Designing a minibinder against an Acinetobacter pteridine diphosphokinase

A tryptophan in a loop near the target's C-terminus was the landmark of this site, with two prolines just before it and a short helix just after. The target was 2-amino-4-hydroxy-6-hydroxymethyldihydropteridine diphosphokinase from Acinetobacter, and the binder was a helical protein of 75 residues.

Target sequence: MNATVTCYLLALASNQQPHQYFQFARSALAQLGRVHWSKVYLIPCRDSIGADYWNAACLLESQLSAKQMQQWSKELEQQAGRIRPSHCITLDVDVIAWGNNLQQLNFNSRKMPLPLDVRIPLQDVGVKLQPQKIQHPYPCWNIDMLD

Starting binder: MSEEAKEQIKLFKEFFKKDKAYYFRVLENFLKNFGGRITKKMLEKIKRDSPDLYEALEEFAKEKGFKDFYEYIKR

Folding the sequences together gives this model.
Amino acid sequence: MNATVTCYLLALASNQQPHQYFQFARSALAQLGRVHWSKVYLIPCRDSIGADYWNAACLLESQLSAKQMQQWSKELEQQAGRIRPSHCITLDVDVIAWGNNLQQLNFNSRKMPLPLDVRIPLQDVGVKLQPQKIQHPYPCWNIDMLD
Amino acid sequence: MSEEAKEQIKLFKEFFKKDKAYYFRVLENFLKNFGGRITKKMLEKIKRDSPDLYEALEEFAKEKGFKDFYEYIKR
């Protein structure tokens, strides 16, 4: 029986053991469906209190509903030992948008406006949030480095 | 090399001069997270796929007194 596949736009961040928790997240997301990853970016903590982050985004095709995806993302953060509130973030997984395809995404109004550390990796997954490419100084690498 | 990669390398070099402490901090944390196990094969992949990171790693090694990054990871 054919099931409806939804295109999900996810933002990921970690500033505590990010190699471990990005590997954890990548493996878990691959079990949900087909994943297309951004590069991983090294970006300073926005408020200068916490450690520097690994930031990435991905496009995930999944049969989960938006409600199920949001619950699944919170459960993944719990499995990563996320403690709130904290400046030490093992894993943050945000559901940014969903829809039938990249051109018909419905953005989660509670995540808007998108911060720079989300907008930069989103450029790698085919999302055009502004007419010109964002200029930034942040080093990045292909997530395949975690293989 | 794409024009995007060339522009990114240019931006990196400008910011590296201005904010060296930032680049050293994030690169040291990056290397720590790989346990110091960046292999020559991985470095070649970085050079091909992420030339801005490659340039950052090379500058990091030179500032630490090494000929290049490969010598740094062999230390």

However plausible they look, the structures and binding effects described here were all computed, and none was measured.

At the start, binder helix 1 lay along the target loop from Lys133 to Pro137. Helix 2 crossed the target's Leu42, Pro44 and Trp54, while helices 3 and 4 met its Met145 and Trp141. Each variant was made from, and compared with, the best design so far, the incumbent.

The first variant had asparagine in place of Leu53, a helix 4 residue that rested on target Trp141. Predicted binding was greatly reduced, and no reliable complex emerged. A small polar amide was probably a poor substitute for leucine against an indole ring.

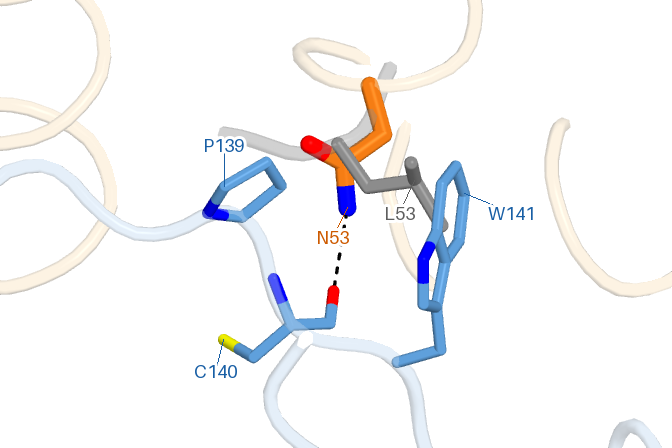
Asparagine (orange) in place of binder Leu53 (gray), with target Pro139, Cys140 and Trp141 in blue. Only one of the repeated predictions is pictured each time, with dashes for its possible hydrogen bonds; the description keeps to bonds found in a majority of the models.

Next came threonine in place of Asn29, which sat on helix 2 without any consistent target contact. This ranked far worse, and the binder could not be placed with confidence. No lost contact explained the result.

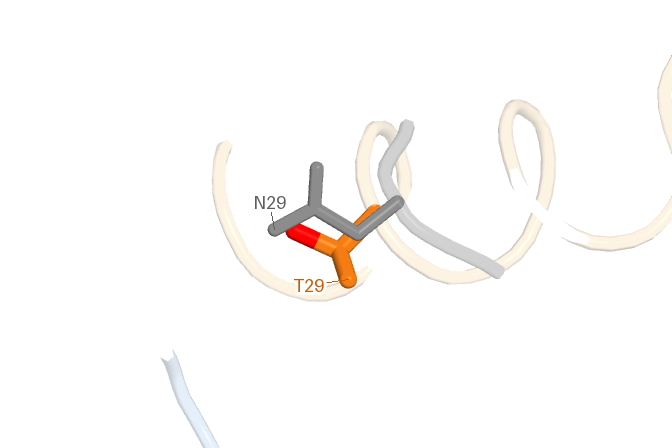
Threonine in place of binder Asn29, with no target residue near enough to draw.

Leucine in place of Glu7 was paired with threonine in place of Arg25. The glutamate, on helix 1, had grazed target Gln135, and the arginine, on helix 2, had formed a salt bridge with target Asp52. The pair ranked far worse and gave no dependable binding mode. Losing the salt bridge was a likely cause, though neither replacement was tested alone.

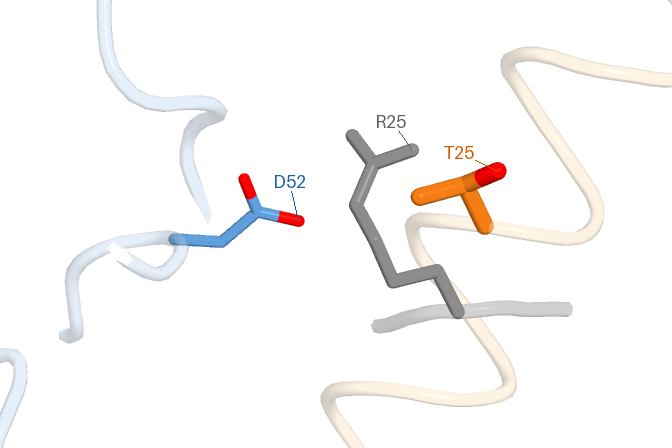
Threonine in place of binder Arg25, with target Asp52.

Another variant carried lysine in place of Tyr23 and asparagine in place of Asp49. From helix 2, the tyrosine had lain against target Pro137 and Pro139 and hydrogen-bonded to the Pro137 backbone. The aspartate, on helix 3, had only brushed target Lys39 and Asn142. Predicted binding was sharply reduced, leaving the binder's position uncertain. Lysine may have missed the fit of an aromatic ring against proline, but the change at 49 could also have been responsible.

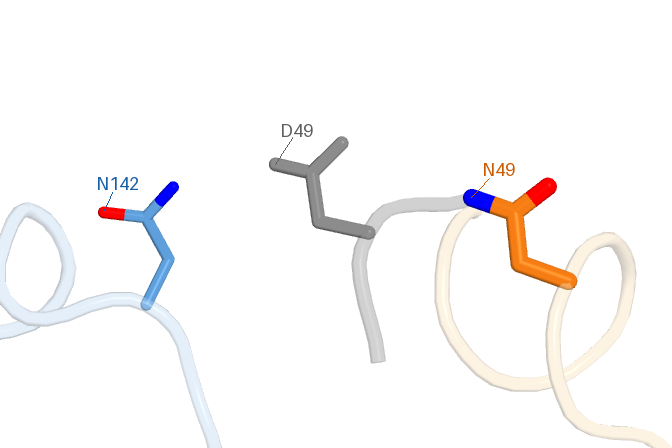
Asparagine in place of binder Asp49, overlaid on the earlier design's pose, with target Asn142.

Leucine in place of Val26, which touched target Leu42 from helix 2, was then combined with threonine in place of the unengaged Asn29. This variant ranked far better and became the incumbent. Leu26 spanned the target's Leu42, Pro44 and Pro139, while Thr29 met target Leu42 and hydrogen-bonded to target Asp52. Binder Asn33 also gained a hydrogen bond to target Trp54. Since threonine alone had fared badly, leucine made the difference in that background, perhaps by filling a hydrophobic gap and seating the helix so that threonine could reach its partners. Whether leucine would have sufficed alone was not tested.

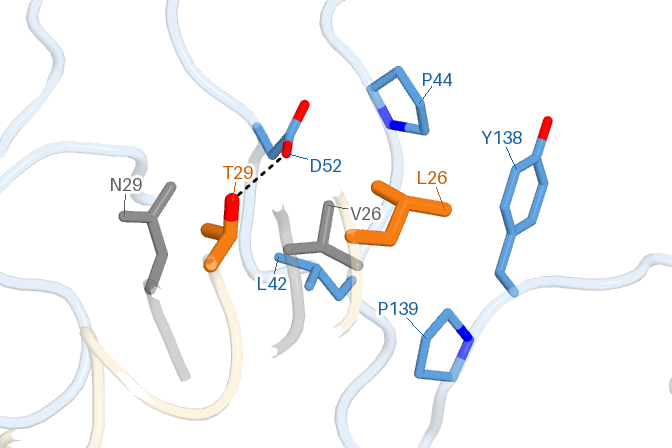
Leucine in place of binder Val26 and threonine in place of Asn29, with target Leu42, Pro44, Asp52, Tyr138 and Pro139.

Onto this design went tyrosine in place of Asn33 and methionine in place of Ile46. The asparagine, on helix 2, had contacted target Pro18 and Trp54, and the isoleucine, on helix 3, target Met145. Predicted binding was essentially unchanged, so the incumbent stayed. Tyr33 kept both neighbors without the hydrogen bond, and Met46 scarcely reached Met145. A new salt bridge from binder Lys45 to target Asp144 may have offset those losses.

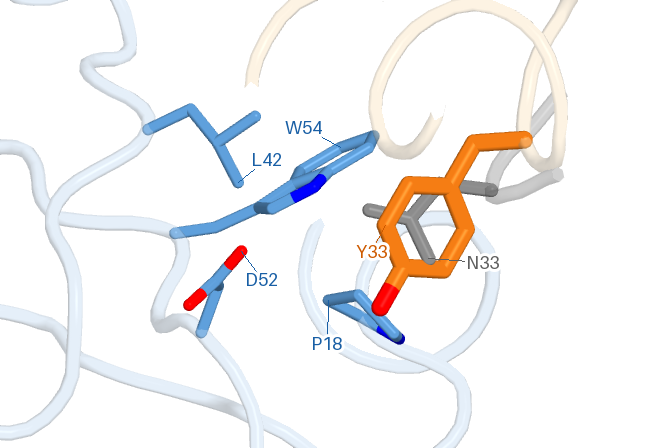
Tyrosine in place of binder Asn33, with target Pro18, Leu42, Asp52 and Trp54.

The next variant put leucine in place of Thr29, which engaged target Leu42 and Asp52, and valine in place of Leu53, which lay on target Trp141. It ranked far worse, with no trustworthy arrangement of the two chains. Leucine could not supply threonine's hydrogen bond, and valine had less reach and a weaker preference for helices than leucine, so either might have done the damage.

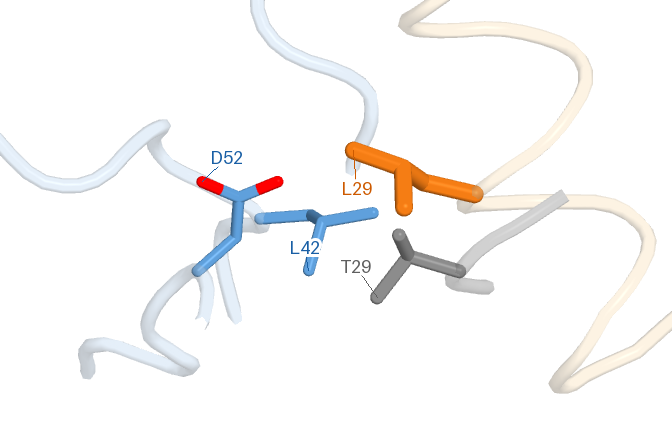
Leucine in place of binder Thr29, with target Leu42 and Asp52.

Glutamine in place of Leu11 came together with valine in place of Ser50. The leucine, on helix 1, had leaned on target Gln135 and His136, and the serine, in the loop after helix 3, had hydrogen-bonded to the backbone of target Cys140. Predicted binding was greatly reduced, and the docking was unresolved. Removing the serine hydroxyl or making position 11 polar could each account for this.

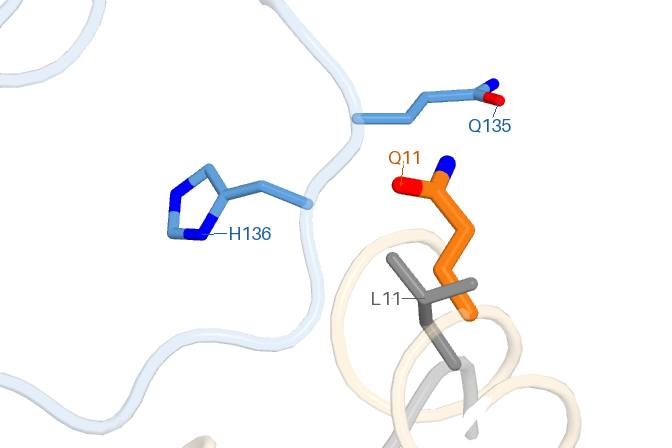
Glutamine in place of binder Leu11, with target Gln135 and His136.

Alanine in place of Asp49 was tried alone. In this incumbent the aspartate made a backbone hydrogen bond with target Lys39, touched target Asn142 and sat near the like charge of target Asp144. The variant ranked far worse and yielded no convincing complex. Any relief of repulsion was apparently outweighed, perhaps because the side chain helped position helix 3 against Asn142.

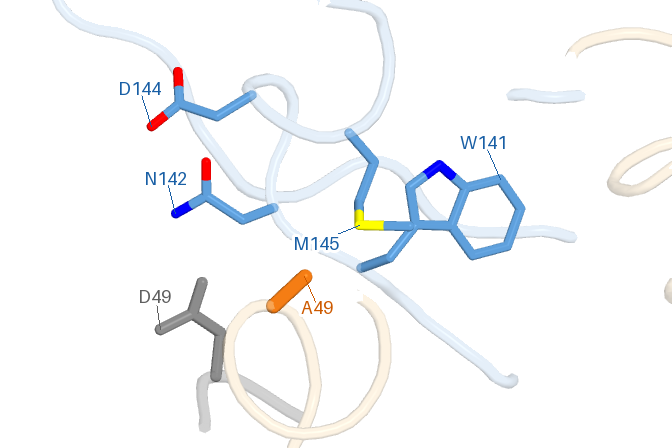
Alanine in place of binder Asp49, with target Trp141, Asn142, Asp144 and Met145.

Back on helix 1, valine went in place of Leu11, the neighbor of target Gln135 and His136. Predicted binding was improved, and the replacement was carried forward. Val11 touched only Gln135, so the contacts did not explain the gain. A compact nonpolar side chain may simply have sat more easily against the loop.

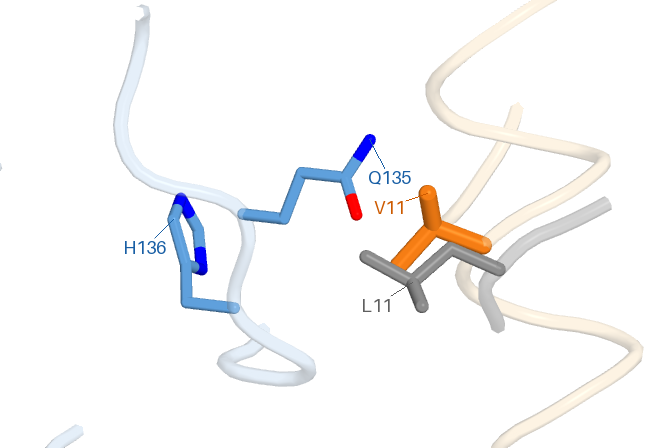
Valine in place of binder Leu11, with target Gln135 and His136.

Then came tryptophan in place of Asn33 and tyrosine in place of Arg48. The asparagine had touched target Pro18 and hydrogen-bonded to target Trp54, and the arginine, on helix 3, had formed a salt bridge with target Asp144. This combination ranked far worse. Trp33 lay against target Gln17, Pro18 and Trp54 without the hydrogen bond, while Tyr48 found no lasting partner. Binder Lys45 gained a salt bridge to Asp144 but lost its other contacts there. Because a ring at 33 had been tolerated earlier, the missing arginine or tryptophan's extra bulk seemed the likelier causes.

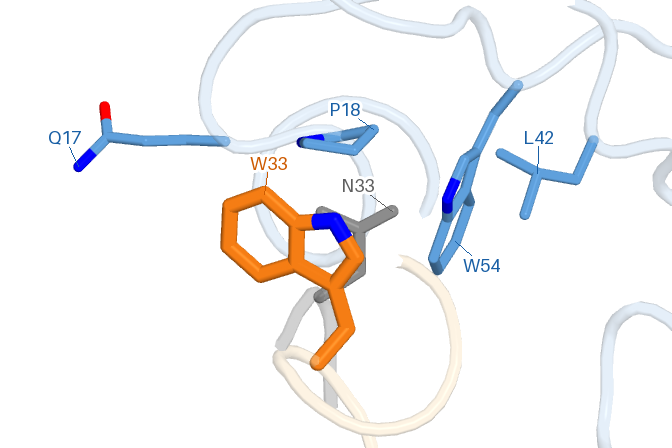
Tryptophan in place of binder Asn33, with target Gln17, Pro18, Leu42 and Trp54.

Glutamate in place of Tyr22, which rested on target Pro44 from helix 2, was paired with alanine in place of the binder's own Asp52, a helix 4 residue with no regular target contact. The variant ranked better and took over as incumbent. Glu22 only skimmed Pro44, and Ala52 remained unengaged. Elsewhere, binder Gln8 hydrogen-bonded to the backbone of target His136, Val11 reached that same histidine, and Phe12 met target Pro137. Binder Tyr23 lost its hold on Pro137, as did Asn33 on target Pro18. A small shift favoring helix 1, or alanine stabilizing helix 4, might explain the gain, but the two replacements could not be separated.

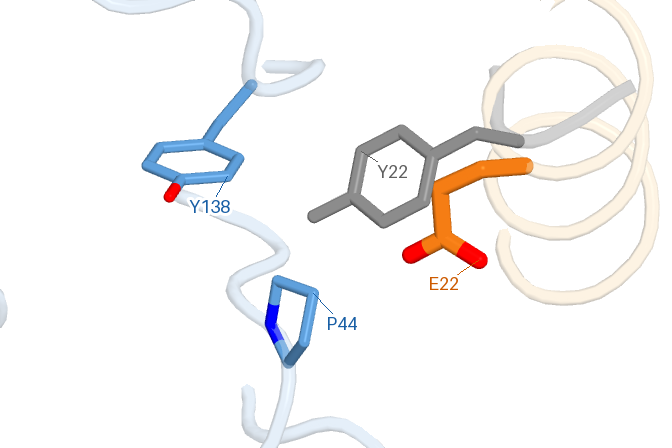
Glutamate in place of binder Tyr22, with target Pro44 and Tyr138.

Aspartate in place of Phe30 altered a helix 2 residue that lay against target Trp141. Predicted binding was severely reduced, and the binder had no well-defined placement. Exchanging an aromatic ring for a carboxylate probably both removed nonpolar packing and put a charge where water could not easily reach it.

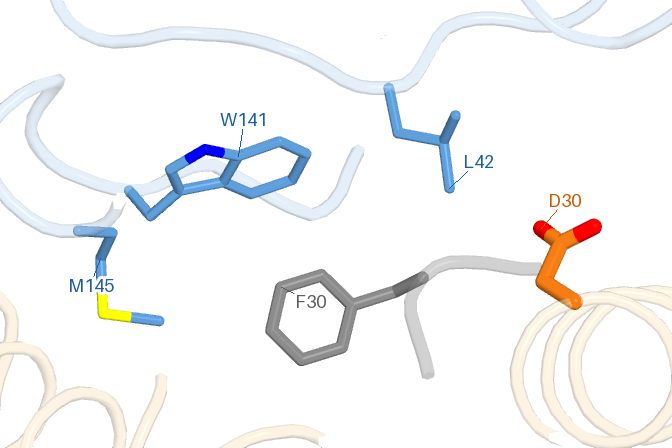
Aspartate in place of binder Phe30, overlaid on the earlier design's pose, with target Leu42, Trp141 and Met145.

A further variant had glutamine in place of Glu7 and isoleucine in place of Leu27 on helix 2. The old residues had made glancing contact with target Gln135 and Pro139, respectively. It ranked about level with the incumbent and was not kept. Gln7 hydrogen-bonded to Gln135 and Ile27 stayed marginal, while binder Gln8 lost its bond to target His136. The gains and losses apparently cancelled.

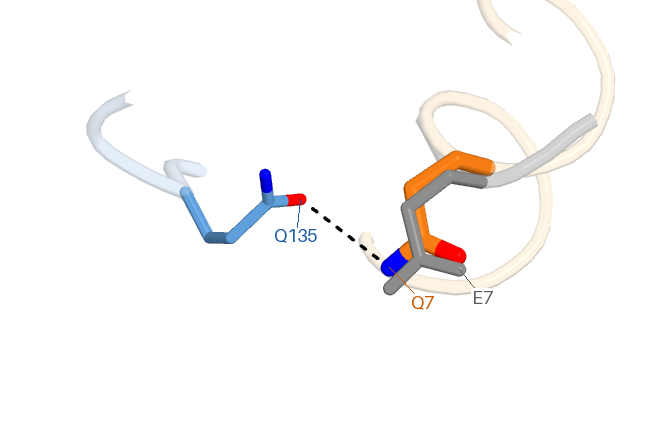
Glutamine in place of binder Glu7, with target Gln135.

Isoleucine in place of Val11, beside target Gln135 and His136, accompanied aspartate in place of Asn33, the hydrogen-bond partner of target Trp54. Predicted binding was about unchanged, and the incumbent remained. Ile11 touched target Gln135 and Pro137, and Asp33 kept the bond to Trp54 while reaching target Pro18. Both replacements seemed to preserve the chemistry their positions used.

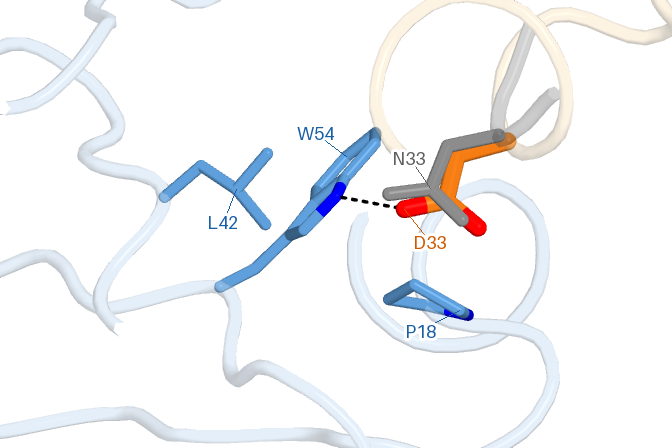
Aspartate in place of binder Asn33, with target Pro18, Leu42 and Trp54.

Tyrosine in place of Glu22 was combined with isoleucine in place of Tyr23, where the old residues lightly touched target Pro44 and Pro137, respectively. The pair ranked worse. Both new side chains settled against those prolines, but binder Gln8 and Val11 lost their contacts with target His136, and Phe12 left target Tyr138. Closer packing at this end of helix 2 may have come at the expense of those helix 1 contacts, although binder Phe15 gained some along the same loop.

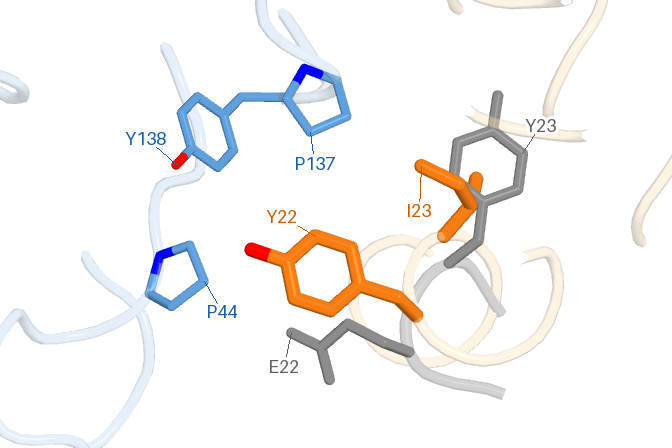
Tyrosine in place of binder Glu22 and isoleucine in place of Tyr23, with target Pro44, Pro137 and Tyr138.

Alanine in place of Ile46 shortened a side chain that bore on target Met145. Predicted binding was reduced. Ala46 still touched the methionine, but binder Phe34 no longer did, and Val11 came away from target Gln135 and His136. Isoleucine's bulk probably helped set the binder's position across the site.

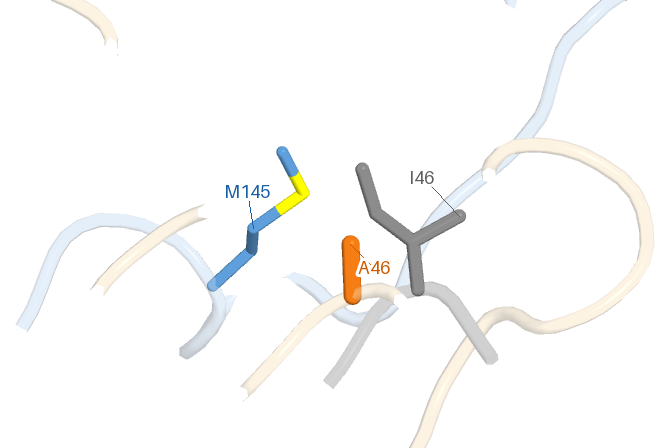
Alanine in place of binder Ile46, with target Met145.

The best design overall carried valine in place of Leu11, glutamate in place of Tyr22, leucine in place of Val26, threonine in place of Asn29 and alanine in place of Asp52. It ranked far better than the start, and its interface was predicted with confidence.

Final binder: MSEEAKEQIKVFKEFFKKDKAEYFRLLETFLKNFGGRITKKMLEKIKRDSPALYEALEEFAKEKGFKDFYEYIKR

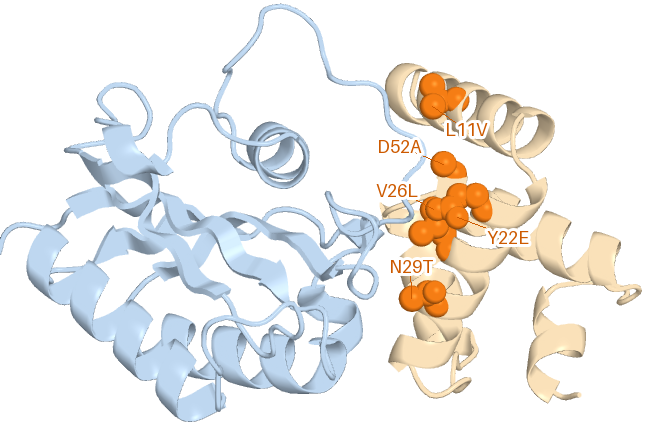
The final complex, with the target in pale blue, the binder in pale orange and the side chains that differ from the start as orange spheres.

The predictions favored a nonpolar center. Leucine at binder position 26 bridged target Leu42, Pro44 and Pro139, phenylalanines at 30 and 34 met target Trp141, isoleucine at 46 covered target Met145, and leucine at 53 lay against the loop bearing that tryptophan. Along target Gln135 to Pro139, the preferred design had a branched nonpolar residue at 11, with valine ahead of leucine, backed by binder Phe12 and Phe15.

Around that center, the predictions favored matched polar partners: binder Arg25 and Thr29 for target Asp52, Asn33 or possibly aspartate for target Trp54, Lys45 and Arg48 for target Asp144, and Gln8 and Ser50 for the target loop's backbone. They argued against aspartate at 30, asparagine at 53, alanine at 46 or 49, and threonine at 29 without leucine at 26. Extra packing at 22 and 23 was also disfavored when it came with looser contacts from binder positions 8, 11 and 12.